Mutations in a minibinder against a Veillonella acetyltransferase

A leucine on a helix of the target, a GNAT family acetyltransferase from Veillonella montpellierensis, offered the main nonpolar foothold of the site. Glycine and alanines lay beside it, with charged side chains farther out. All structures and effects on binding described here were computed, not measured.

Target sequence: MKIRNGTEADIQACLAIYNYEVQHGVATLDLTERTLSEWRVWFREHHQDNHIVLVAVDAVETVLGYATLSAYRVKEAFKSTVELSIYVHPEHRQQGVATALMEAVVGLAQADERTHLVVSVITSGNQASIALHHRFGFTFAGTIPEVGYKKGAMQSIDQYWLRV

Starting binder sequence: MTEEEAEELKRRLMKLILRRVRRLMRRHGIDDEDSRRLEKAAIALFNILYEALPALGNPRRFYRVPAAVLRFARREIREIRRERQ

This is the structural model for those sequences.
Amino acid sequence: MKIRNGTEADIQACLAIYNYEVQHGVATLDLTERTLSEWRVWFREHHQDNHIVLVAVDAVETVLGYATLSAYRVKEAFKSTVELSIYVHPEHRQQGVATALMEAVVGLAQADERTHLVVSVITSGNQASIALHHRFGFTFAGTIPEVGYKKGAMQSIDQYWLRV
Amino acid sequence: MTEEEAEELKRRLMKLILRRVRRLMRRHGIDDEDSRRLEKAAIALFNILYEALPALGNPRRFYRVPAAVLRFARREIREIRRERQ
Repeated sequence: MKIRNGTEADIQACLAIYNYEVQHGVATLDLTERTLSEWRVWFREHHQDNHIVLVAVDAVETVLGYATLSAYRVKEAFKSTVELSIYVHPEHRQQGVATALMEAVVGLAQADERTHLVVSVITSGNQASIALHHRFGFTFAGTIPEVGYKKGAMQSIDQYWLRV
Repeated sequence: MTEEEAEELKRRLMKLILRRVRRLMRRHGIDDEDSRRLEKAAIALFNILYEALPALGNPRRFYRVPAAVLRFARREIREIRRERQ
């Protein structure tokens, strides 16, 4: 397994991973699959300033997962804060992919002088993600209860931050 | 930065990182097998960070890379010691 910068060749594979979660999980609260044209725009937004897409790939360049540092909010005052997301291909979970992606993306945030804070927002109840965030030194900032509705139930979100 | 300057920076950063990671492992009594594994992982992380920073639009400003790799190394040493108890 290798971690590297995402390229345009990876966009379709990253989109497939994301859309699987749109259809089958609650890790994203999007209700409608994204299109390739939307994801091309999304990808370009992650290759400027302190934003990035990293991919985890196997020996034959199959995308196993991806991680992003995204704009936290649009106002200029928030530019030094990035939002972390990690998605792992459903067939490659529990194989250390998320840990390797977290290590790399946290390392990049720490290495970039323009970044001061990393925020992560995860759907409540994800014990593996909770443990991973604690291992990497994130601080729990609270739960917003029942903030969304998906899969026939209200969904809560847990907020985490890491000063870098 | 010239190509020559960039190559020299990478070499200096790698040398610094390996020296400090090896010192941490010695201080904590990490055995040879775990030391080789951790060193290989630290080199891998350095390569990821070094290759990705130009994509962030902050090229050749790699001052924080050693600290990021050392944070990784300290975390791994804690895990190794916990597992060996």

The leucine, Leu108, met Leu49, Ala52 and Leu53 from the second helix of the 85-residue binder, whose third helix faced the target's Glu103 and Arg135. Each variant was compared with the template, the best design up to that point, and its mutations were discarded unless it became the new template.

Ala52 to Lys with Arg64 to Lys was predicted to be severely damaging. No reliable bound arrangement emerged. Ala52 had rested on the target's Leu108, where a long, charged side chain would probably fit poorly, while Arg64, in the third helix, had lain against the target's Ala111 and Glu113. Either mutation could have been responsible.

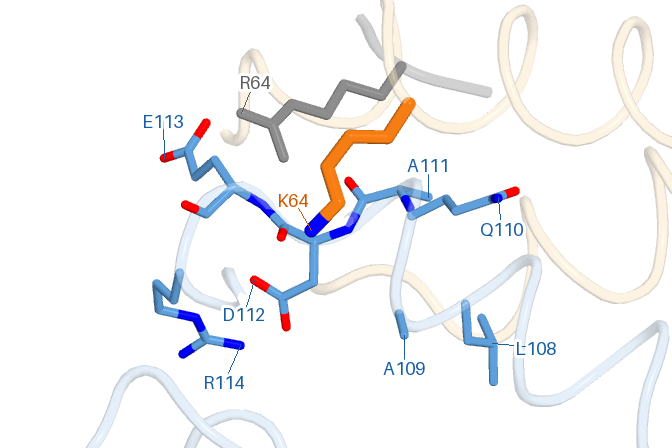
Arg64 to Lys, overlaid on the template's pose near the target's Ala111 and Glu113, with the old side chain gray, the new one orange and target residues blue. The close-ups each come from a single predicted structure, whose polar contacts are dashed; the text goes by what most predictions agree on, which may be fewer bonds.

With Ala52 to Val and Phe72 to Tyr, the modelled interface deteriorated. The binder could not be placed with confidence. Branched valine may have crowded the target's Leu108, although the hydroxyl added to Phe72, a third-helix neighbour of the target's Glu103, could also have mattered.

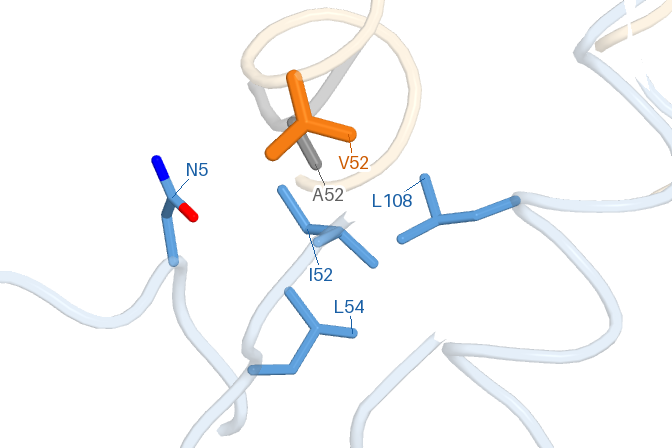
Ala52 to Val beside the target's Ile52, Leu54 and Leu108.

Asn58 to Ala and Arg75 to Gln were predicted to be tolerated, with essentially no change. Asn58, in the loop after the second helix, had only grazed the target. Gln75 kept the contact with the target's Phe136 but gave up the salt bridge to Glu103, which thus seemed dispensable here. The template was retained.

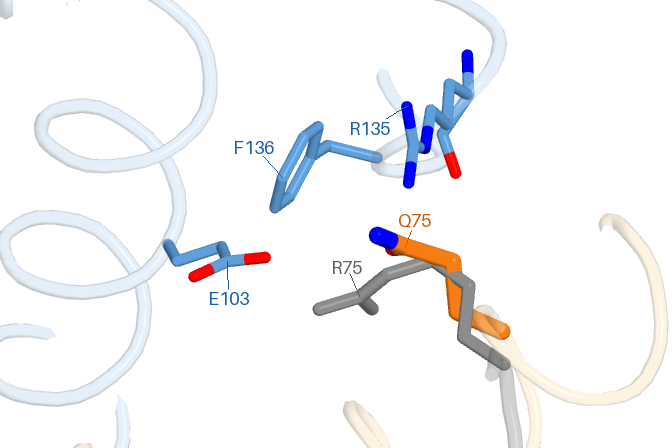
Arg75 to Gln near the target's Glu103, Arg135 and Phe136.

Combining Ala52 to Phe with Leu53 to Phe made the modelled interface deteriorate sharply. Its geometry became uncertain. Both original residues had touched the target's Leu108, and Leu53 also reached Ala111. Aromatic rings preserved the nonpolar character but were probably too bulky between closely packed helices.

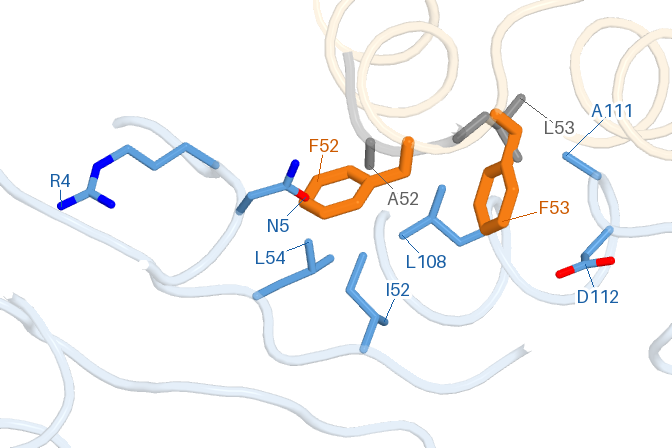
Ala52 to Phe and Leu53 to Phe, overlaid on the template's pose near the target's Ile52, Leu108 and Ala111.

Leu56 to Met together with Arg71 to Ser was predicted to be highly advantageous, and this variant became the template. At the end of the second helix, Leu56 had contacted the target's Asn50 and Ile52 and made a backbone hydrogen bond to Arg114. Methionine kept these and also reached His51 and Leu108, plausibly because its unbranched, flexible chain could follow the surface. Ser71, in the third helix, largely withdrew from the target's Gln110. Elsewhere, the binder's Glu51 and Asn58 gained hydrogen bonds to the target's Asn5 and Asp112, respectively. The credit could not be divided between the mutations.

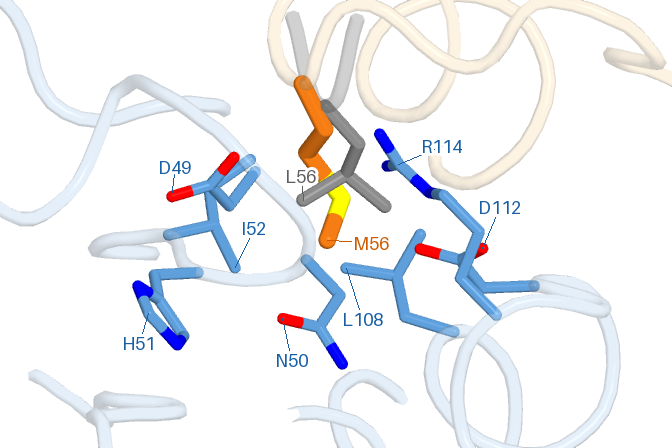
Leu56 to Met among the target's Asn50, His51, Ile52, Leu108 and Arg114.

For Glu51 to Lys, Asn58 to His and Glu79 to Lys, the prediction was severe damage. No convincing complex formed. Asn58 had been hydrogen-bonded to the target's Asp112 and Glu113, a geometry histidine might not reproduce. Lys79 put a positive charge where glutamate had met the target's Arg135, and Lys51 reversed the charge beside its Asn5.

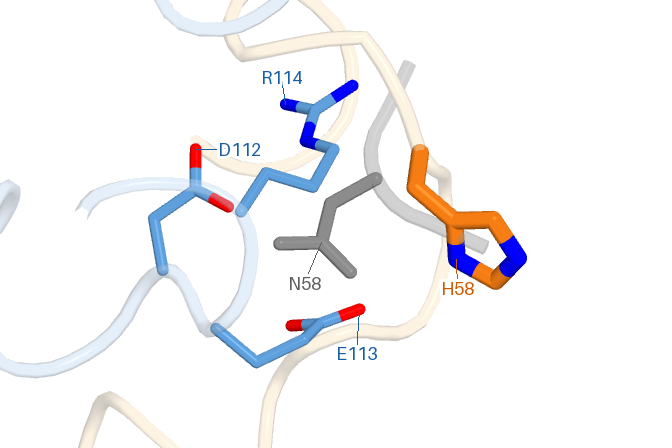
Asn58 to His, overlaid on the template's pose near the target's Asp112, Glu113 and Arg114.

After Leu53 to Phe and Gly57 to Met, the modelled interface deteriorated greatly. The binder's position was left unresolved. Leu53 had fitted against the target's Leu108, Ala111 and Asp112, so a ring again seemed too large. Gly57 only brushed the target's Arg114, but its backbone freedom may have served the binder's loop.

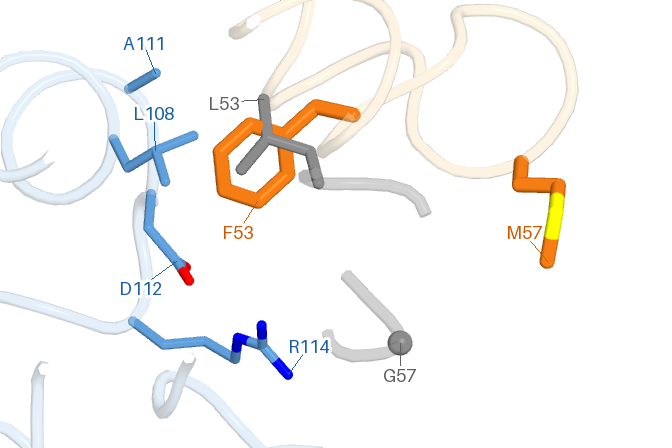
Leu53 to Phe and Gly57 to Met near the target's Leu108, Ala111, Asp112 and Arg114.

Glu51 to Tyr, Asn58 to Ser and Arg61 to Tyr were together predicted to be very damaging. No dependable pose remained. Serine may have been too short for the bonds Asn58 made to the target's Asp112 and Glu113. The tyrosines also added bulk, in the helix beside the target's Asn5 and in the loop near its Ala111.

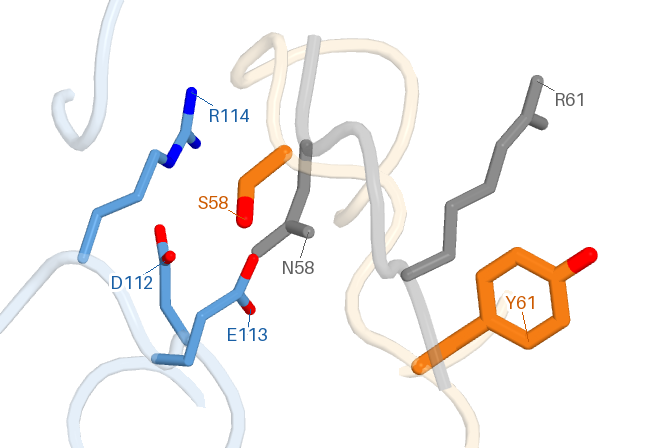
Asn58 to Ser and Arg61 to Tyr, overlaid on the template's pose near the target's Asp112, Glu113 and Arg114.

The variant carrying Ala55 to Trp, Pro59 to Ser and Glu76 to Gln showed a deterioration of the modelled interface. Yet Trp55, in the second helix, lay against the target's Asn5 and His47, which alanine had scarcely reached. Gln76 exchanged a salt bridge with the target's Arg135 for a hydrogen bond to Glu103, and Ser59 lost a marginal touch on Glu113. These contacts did not explain the decline, though removing proline may have loosened the loop.

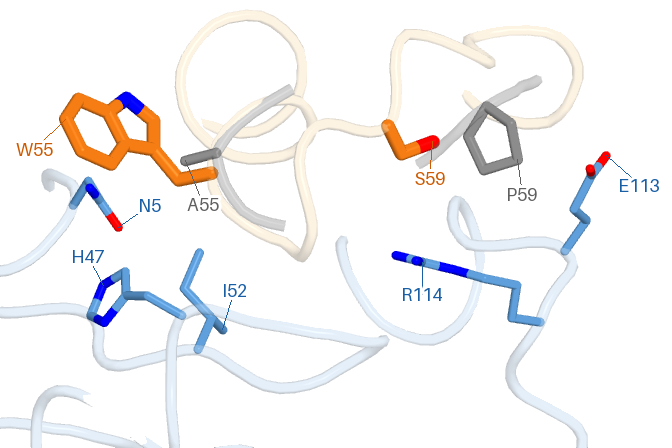
Ala55 to Trp and Pro59 to Ser near the target's Asn5, His47 and Glu113.

With Glu7 to Arg and Glu51 to Asn, the modelled interface improved, and both mutations entered the template. Position 7, in the first helix, had no lasting target contact before or after, and Asn51 kept the same backbone hydrogen bond to the target's Asn5. The binder's Arg61 regained a salt bridge it had originally made with the target's Glu113. A more positive binder may have suited this acidic patch, but the cause was unclear.

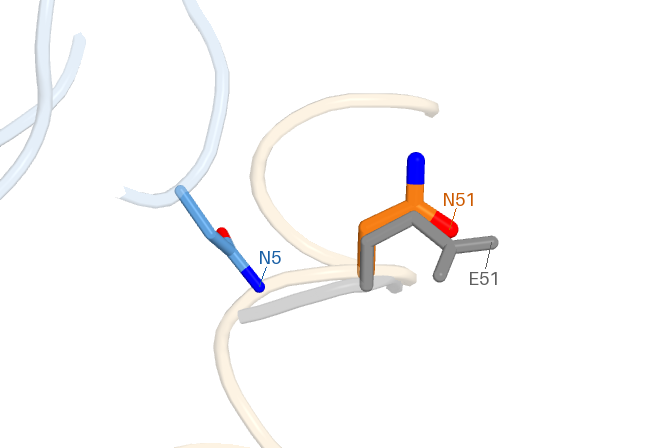
Glu51 to Asn beside the target's Asn5.

Gly57 to Ala with Tyr63 to Glu was predicted to be strongly damaging. The complex could not be modelled reliably, although both loop residues had made only glancing contacts. Glu63 brought a negative charge near the target's Glu113, and even alanine may have restricted a turn that relied on glycine.

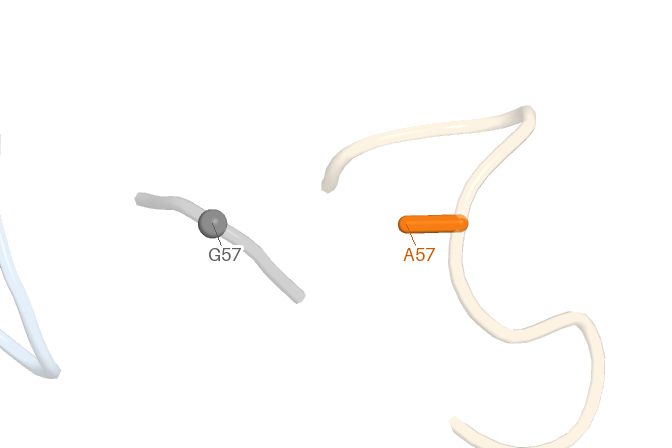
Gly57 to Ala, overlaid on the template's pose, with no target residue close enough to be drawn.

When Arg61 to Leu was paired with Arg64 to Leu, the modelled interface deteriorated drastically. No trustworthy placement was found. Arg61 had formed a salt bridge with the target's Glu113, and Arg64 had lain along Ala111 and Glu113. Leucine offered neither the reach nor the charge to complement that glutamate.

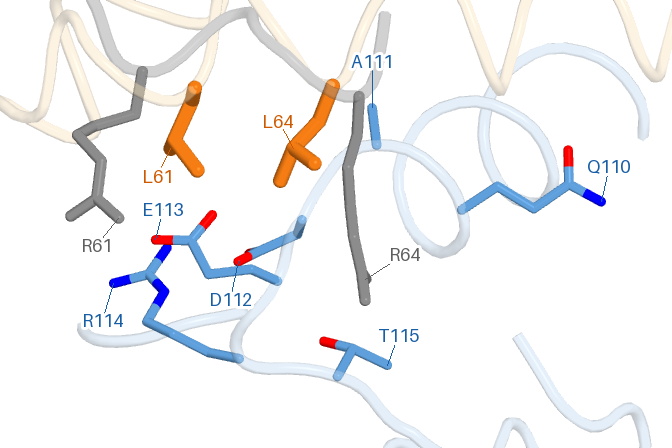
Arg61 to Leu and Arg64 to Leu, overlaid on the template's pose near the target's Ala111, Asp112 and Glu113.

Ile48 to Ala and Leu49 to Ile were predicted to be highly damaging. Ile49 still covered the target's Gly107 and Leu108, but Ala48 kept only Ile3 and no longer reached Ala104. Contacts also shifted farther away, with the binder's Asn58 losing its bond to the target's Glu113. The smaller side chain may have let the second helix settle differently.

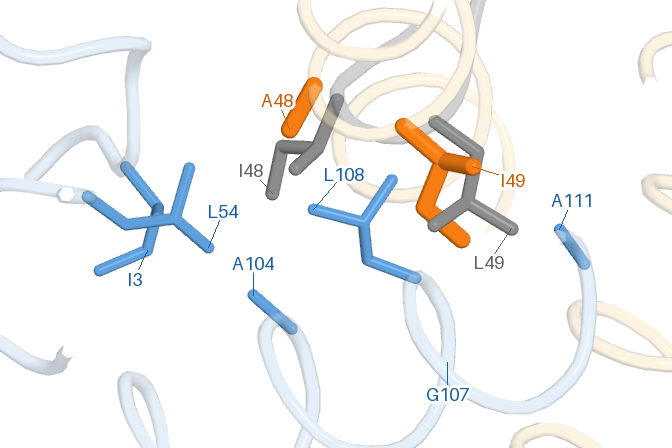
Ile48 to Ala and Leu49 to Ile near the target's Ile3, Ala104, Gly107 and Leu108.

Arg37 to Thr, Leu49 to Ile and Arg61 to Ser were predicted to be tolerated, without clear gain or loss, so the template stood. Position 37 remained away from the target, Ile49 additionally touched the target's Ala111, and Ser61 gave up the salt bridge to Glu113. By inference, the two preceding declines owed more to replacing Ile48 and Arg64 than to replacing Leu49 and Arg61.

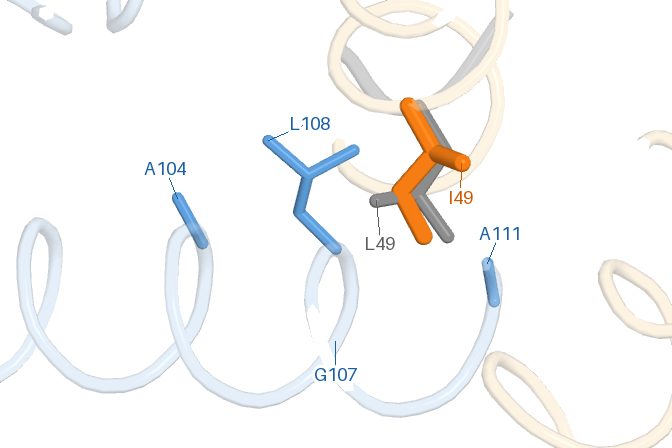
Leu49 to Ile against the target's Gly107, Leu108 and Ala111.

Met56 to Arg with Glu76 to Thr caused a steep deterioration of the modelled interface. The binding arrangement became doubtful. Arginine placed a charge where methionine had nestled against the target's Ile52 and Leu108, close to the positive Arg114. Thr76 also removed the charge that had paired with the target's Arg135, so the causes were not separable.

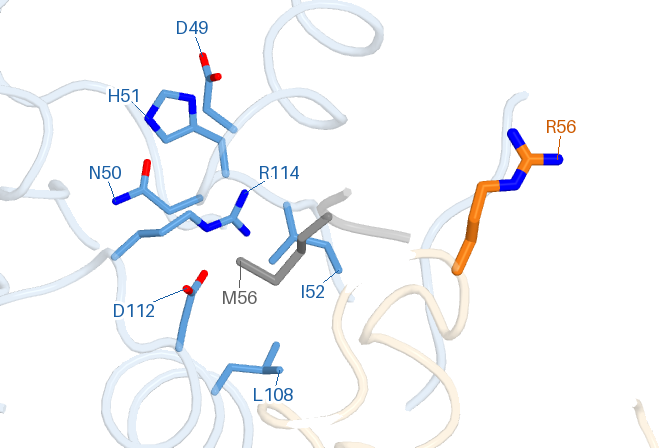
Met56 to Arg, overlaid on the template's pose near the target's Ile52, Leu108 and Arg114.

Leu45 to Asn plus Ile48 to Arg was predicted to be severely damaging. The binder found no well-defined position. Leu45 had only skimmed the target's Glu103 and Ala104, whereas Ile48 had packed against Ile3 and Ala104. Charge on that nonpolar patch was the likelier fault, consistent with the earlier decline when Ile48 was shortened.

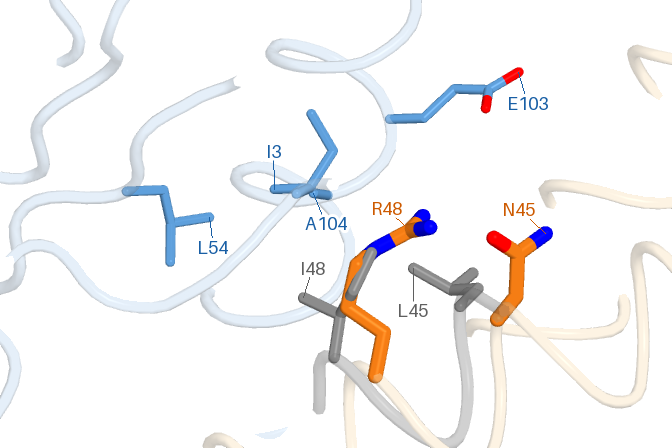
Leu45 to Asn and Ile48 to Arg near the target's Ile3, Leu54, Glu103 and Ala104.

Tyr63 to Arg, Phe72 to Ala and Glu76 to Gln were predicted to be advantageous, and all were carried forward. Arg63 formed a salt bridge with the target's Glu113, which tyrosine had hardly touched. Ala72 drew back from the target's Glu103, and Gln76 replaced a like-charge approach to that residue with a hydrogen bond, surrendering its salt bridge to Arg135. Better charge matching probably helped, although the binder's Arg75 now lay near the target's Arg135. Gln76 had also appeared in a poorer variant, so it could not be credited alone.

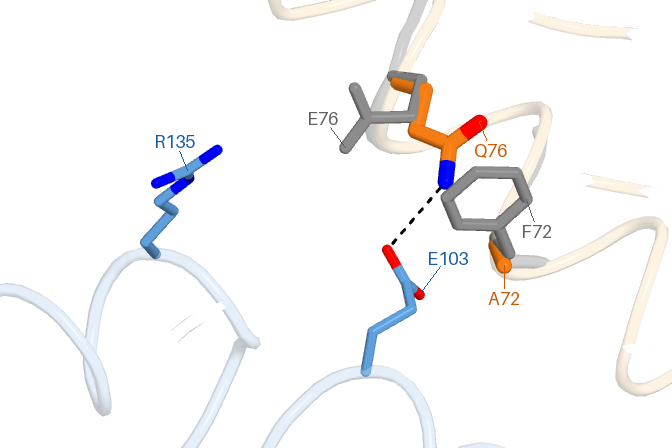
Phe72 to Ala and Glu76 to Gln near the target's Glu103 and Arg135.

This variant was the best overall, with a confidently modelled interface predicted to be far better than the starting one. It carried Arg7, Asn51, Met56, Arg63, Ser71, Ala72 and Gln76.

Final binder sequence: MTEEEARELKRRLMKLILRRVRRLMRRHGIDDEDSRRLEKAAIALFNILYNALPAMGNPRRFRRVPAAVLSAARRQIREIRRERQ

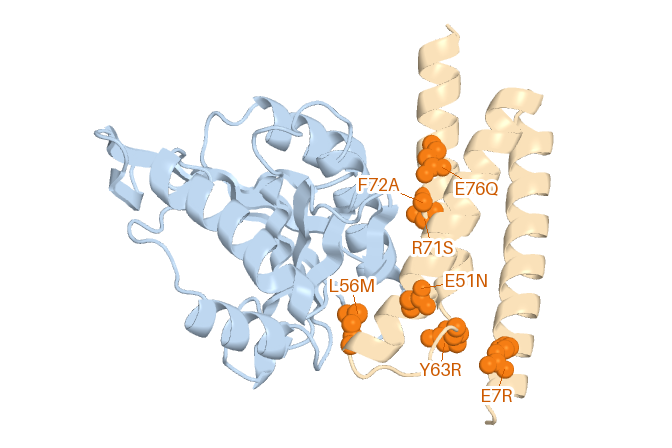
The final complex, with the target pale blue, the binder pale orange and side chains that differ from the start shown as orange spheres.

The predictions favored a closely fitted aliphatic face on the binder: Ile48 against the target's Ile3 and Ala104, leucine or isoleucine at 49, small Ala52 and Leu53 around the target's Leu108, and flexible Met56 reaching its Asn50, His51 and Ile52. Around this core they favored Gly57 in the loop, Asn58 bonding to the target's Asp112, arginines at 63 and 64 facing its Glu113, neutral Gln76 beside its Glu103, and Glu79 opposite its Arg135. Although mutations were never tested singly, the results argued against enlarging binder positions 52, 53 or 57, shrinking 48, putting charge at 48, 52 or 56, and presenting an acidic side chain to the target's Glu113.